Changing a minibinder against a 4Fe-4S Wbl-type domain-containing protein

The target is a 4Fe-4S Wbl-type domain-containing protein: MSSESHELRPRKTPCATCPYRRDVPSGLWDESEYAKLQSYDGDTGQQAEAGAFAVFLCHQQDGCMCAGWIGTHDPEELLALRLAGGRVDWDAVREFETSVPLHESGSAAAAHGLKDYFDPGEKAREQIRKLTRAEALRKEQER

The starting binder is: MSPEEEAALNQLEEFKEELSPSTYILSAILYLLVNPFEPVFQRILSDIRSASKEEREKIKEKVEKQRDELKRKLPSERFKEIERALNEN

All structures and binding effects here are computed, not measured.

Mutant 1 makes the change E18->R in the starting binder, our first template. E18, in helix 1, forms a salt bridge with the target's R82. Does this mutant gain or lose affinity?

Prediction: It loses a great deal, and no reliable complex emerges. Reversing the charge probably turns attraction to R82 into repulsion.

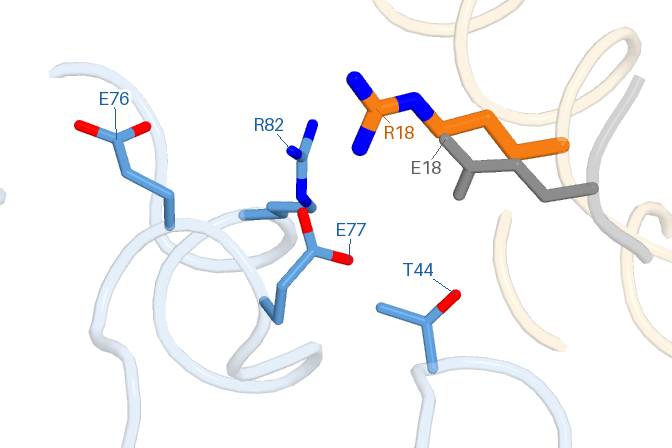
E18->R near target T44, E76, E77 and R82, with the old side chain gray, the new one orange and target residues blue. Each close-up shows one of several predicted models, with close polar atoms joined by dashes; the text counts only contacts that most of the models share.

The binder's loop residue N35 hydrogen-bonds to the backbone of target L83. How would binding shift with N35->Y?

Prediction: It would likely weaken sharply. The binder's placement becomes uncertain, perhaps because a long aromatic side chain cannot reproduce the short amide's hydrogen bond.

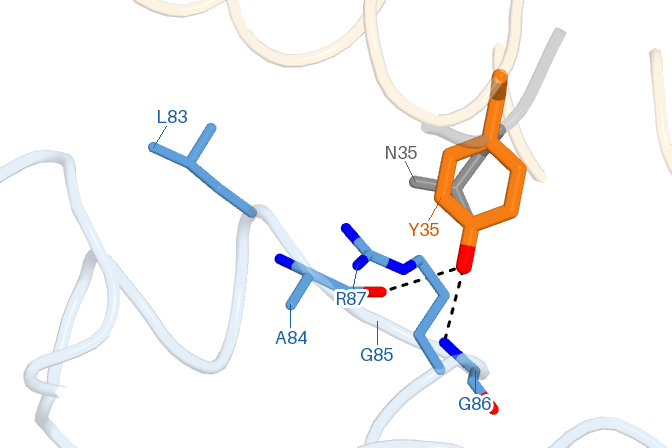
N35->Y beside target L83 through R87.

Q11, in the binder's helix 1, hydrogen-bonds to target R82. Does Q11->R make a weaker binder?

Prediction: Yes, far weaker, with no dependable binding pose. Glutamine can accept a hydrogen bond from arginine, whereas a second arginine cannot and may repel it.

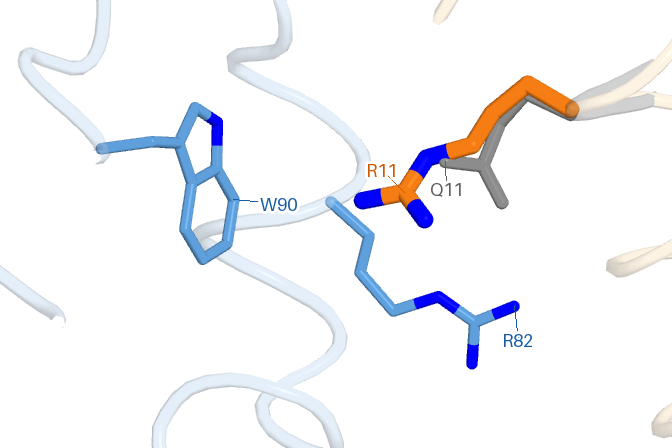
Q11->R laid onto the template's pose, with target R82 and W90.

Mutant 4 combines F15->L and L26->F. F15, in helix 1, rests against target L79, R82 and L83, while L26, in helix 2, meets target F53. Is the pair deleterious to binding?

Prediction: No, it is advantageous, and this mutant becomes the template. L15 only grazes its old partners, F26 keeps the contact with F53, and the binder's Q11 now also lies against R82. Pairing aromatic rings may help, as may making room near R82, but neither change is tested alone.

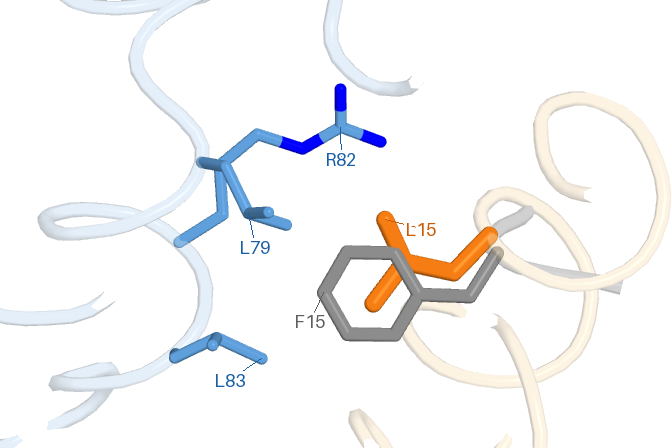
F15->L with target L79, R82 and L83.

The template's Q11 both hydrogen-bonds to target R82 and leans on it. Is the effect of Q11->E on affinity positive, negative or null?

Prediction: Strongly negative. E11 forms a salt bridge with R82 but no longer nestles against it. The binder's E14 and E18 already pair with that arginine, so another acid may crowd in too much negative charge.

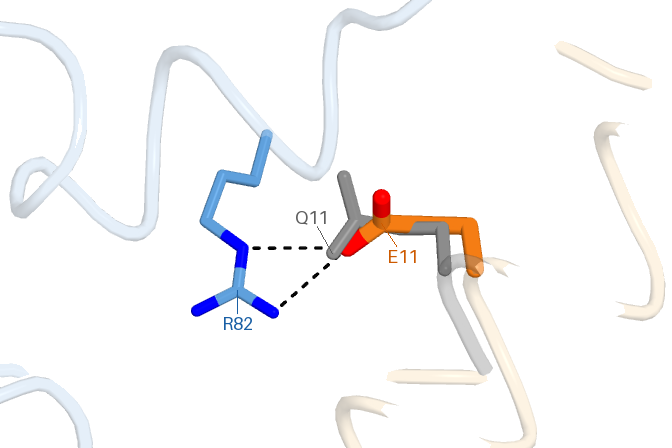
Q11->E with target R82.

Mutant 6 carries E4->I and L30->F. E4, in helix 1, just brushes target S2, and L30, in helix 2, sits against target F53. Would the binder lose its grip?

Prediction: Yes, its grip would loosen greatly, leaving no trustworthy pose. A rigid ring may fit poorly at position 30, although E4->I could share the blame.

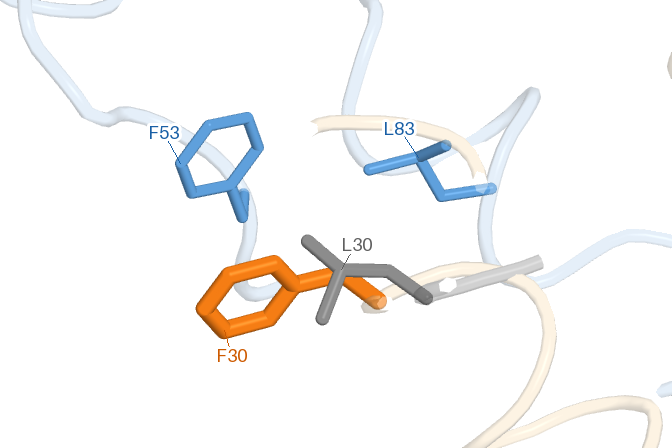
L30->F with target F53 and L83.

Mutant 7 pairs E4->Y with Q11->F, replacing the residue that skims target S2 and the amide that bonds to target R82. Does it gain or lose affinity?

Prediction: It loses heavily. Y4 finds no lasting partner, and F11 lies against R82 without a hydrogen bond. Losing that bond is a plausible cause, though the two changes cannot be separated.

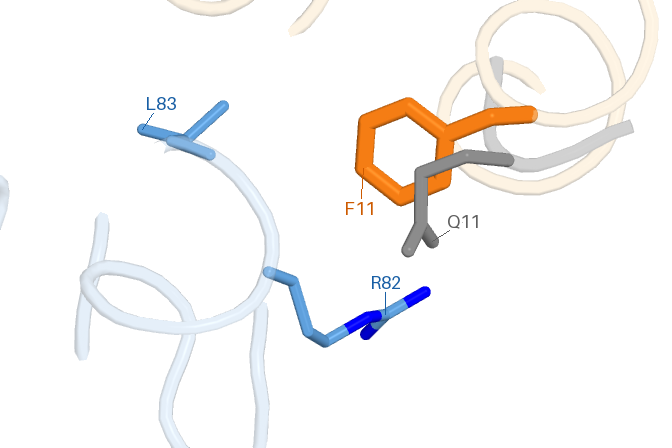
Q11->F with target R82 and L83.

The template's L15 makes only glancing contact with target L79, R82 and L83. How would binding shift with L15->R?

Prediction: It would probably weaken drastically, and the complex is no longer well defined. A long, positive side chain seems ill suited to a site bordered by leucines and an arginine.

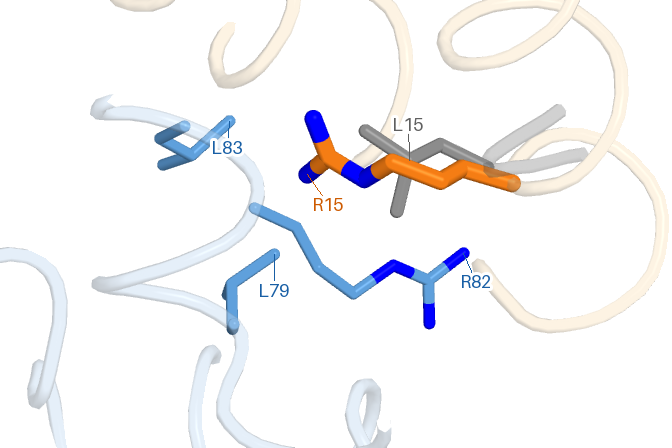
L15->R laid onto the template's pose, with target L79, R82 and L83.

Mutant 9 makes the change L30->M in helix 2, where the leucine meets target F53. Is it a weaker binder?

Prediction: Yes, much weaker. M30 still touches F53, and the binder's T23 gains a hydrogen bond to target E49, but the binder's L19 loses contact with target T44. Leucine's compact, branched shape may be needed to seat the helix.

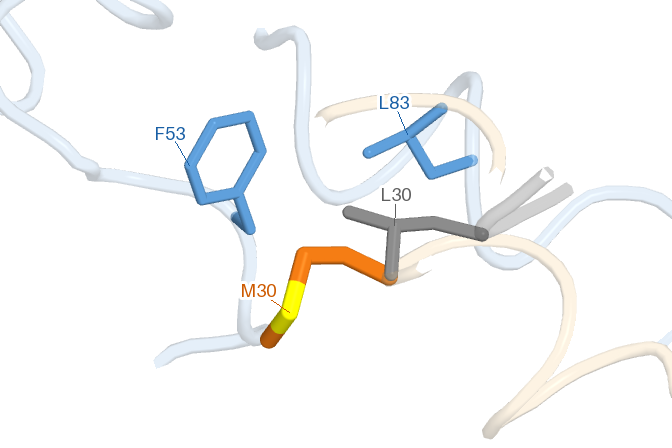
L30->M with target F53 and L83.

Mutant 10 combines E14->D and Y31->W. E14, in helix 1, makes a salt bridge with target R82, and Y31, in helix 2, rests on target L83. Are these changes deleterious?

Prediction: Yes, severely, and no convincing pose remains. Aspartate may be too short to reach R82, tryptophan may be too bulky beside L83, or both.

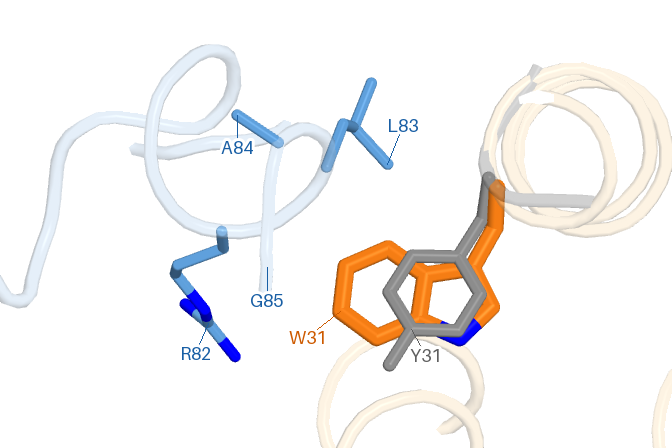
Y31->W laid onto the template's pose, with target R82 through G85.

L15->M keeps a hydrophobic residue at the binder position that grazes target L79, R82 and L83. Is its effect positive, negative or null?

Prediction: Very negative, with the binder's position left in doubt. Charge cannot be the cause here, so shape may matter, but leucine's faint contacts do not explain so large a loss.

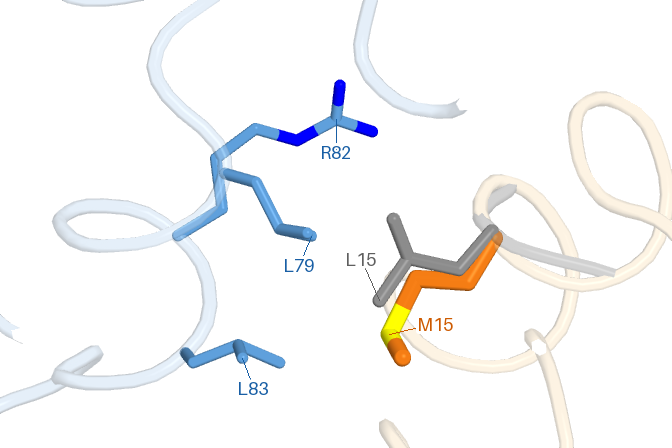
L15->M laid onto the template's pose, with target L79, R82 and L83.

Mutant 12 joins E4->N to Q11->E. In the template, E4 hardly reaches target S2, while Q11 bonds to and leans on target R82. Would the grip loosen?

Prediction: Yes, though less than with Q11->E alone. N4 makes no stable contact, and E11 both lies against R82 and forms a salt bridge with it. Removing the acid at position 4 may partly offset the added charge, but glutamine still fares better than glutamate.

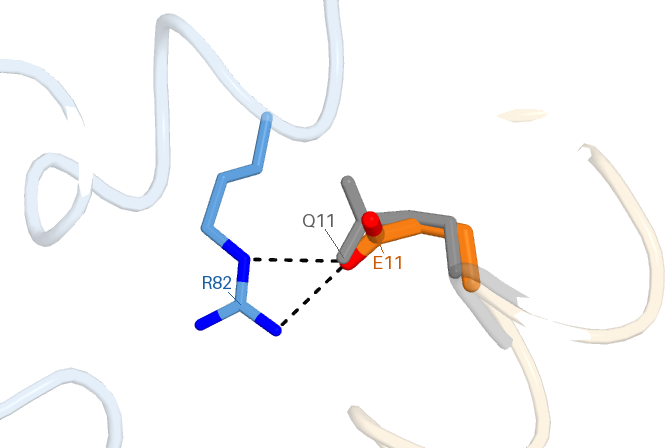
Q11->E in mutant 12, with target R82.

L19, in a binder loop, rests against target T44. Does L19->V gain or lose affinity?

Prediction: It loses substantially, and no reliable pose is found. Valine is shorter and branches closer to the backbone, so it may fail to reach T44 or may distort the loop.

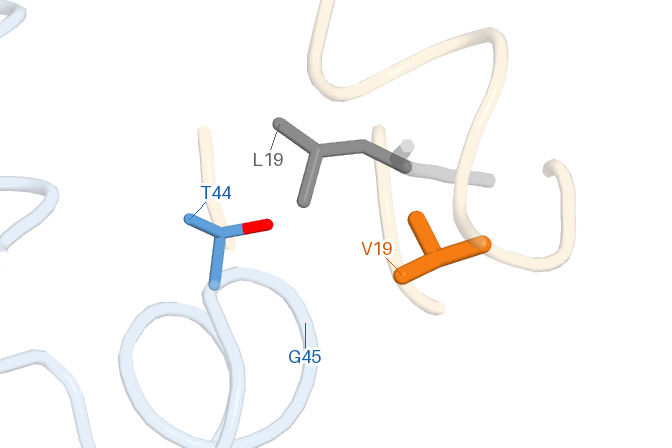
L19->V with target T44 and G45.

Mutant 14 carries E18->P and L19->H. The template's E18 hydrogen-bonds to target T44 as well as pairing with target R82, and L19 also touches T44. How would binding shift?

Prediction: It would likely fall steeply, with no clear way of docking. Proline removes the acid and can disrupt helix 1, while histidine makes a hydrophobic contact more polar. Either could be responsible.

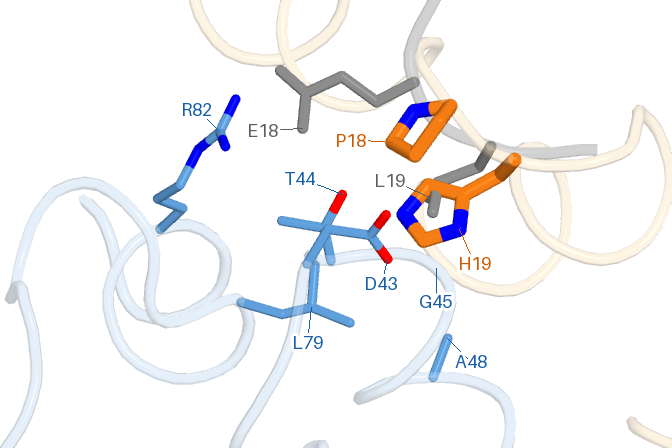
E18->P and L19->H laid onto the template's pose, with target D43, T44, G45, A48, L79 and R82.

V34, in the binder's helix 2, lies against target A84 and R87. Does V34->E make a weaker binder?

Prediction: No, a stronger one, which becomes the template. E34 keeps both contacts and adds a salt bridge with R87. Its carbon chain probably stands in for valine while its acidic tip complements the arginine.

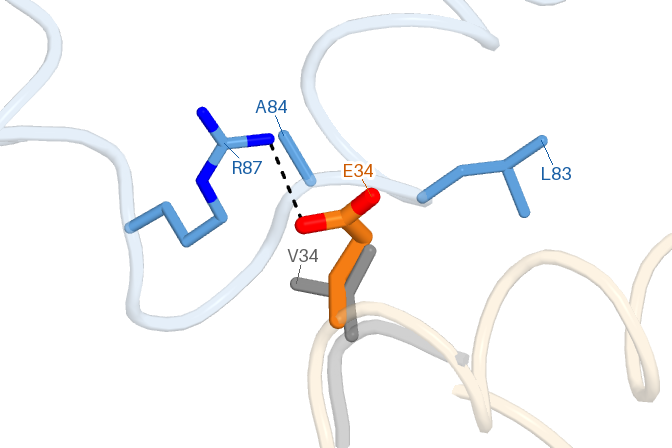
V34->E with target L83, A84 and R87.

Mutant 16 combines Q11->Y and L15->Y in helix 1. Q11 bonds to and leans on target R82, and L15 lightly touches target L79, R82 and L83. Is the pair deleterious?

Prediction: Yes, highly so, and the pose becomes unreliable. Two large rings may crowd R82 while sacrificing glutamine's hydrogen bond, though their separate effects are unknown.

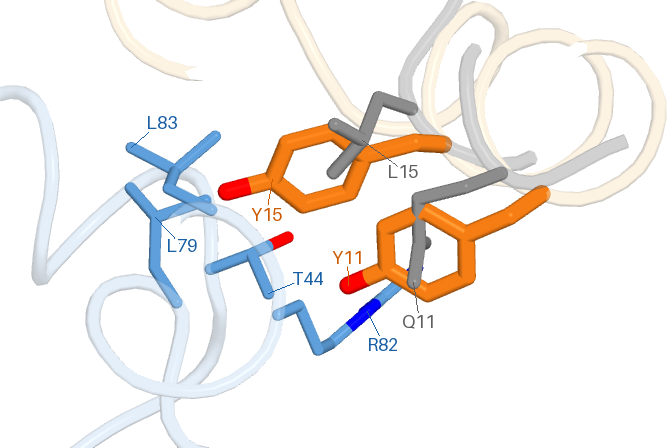
Q11->Y and L15->Y laid onto the template's pose, with target T44, L79, R82 and L83.

The best design is mutant 15, which carries F15->L, L26->F and V34->E. It has a confidently modelled interface and is predicted to bind far better than the starting binder.

Its sequence is: MSPEEEAALNQLEELKEELSPSTYIFSAILYLLENPFEPVFQRILSDIRSASKEEREKIKEKVEKQRDELKRKLPSERFKEIERALNEN

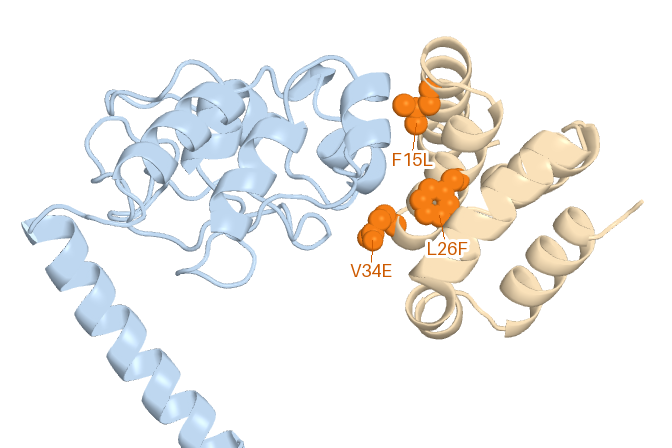
The final complex, with the target pale blue, the binder pale orange and the changed side chains as orange spheres.

The predictions favor a binder that meets both target arginines with polar partners. Around target R82, that means binder E14 and E18 together with a neutral Q11. Target R87 suits a glutamate at binder position 34, and N35 supplies hydrogen bonds to the backbone of target L83 and G86.

The hydrophobic contacts appear to need particular shapes: binder F26 and L30 against target F53, L30 and Y31 against target L83, and L19 against target T44. Leucine is favored at position 15 despite its light touch. The predictions argue against arginine near R82, another acid at position 11, bulky rings at 11 or 35, and even mild substitutions for the leucines at 15, 19 and 30.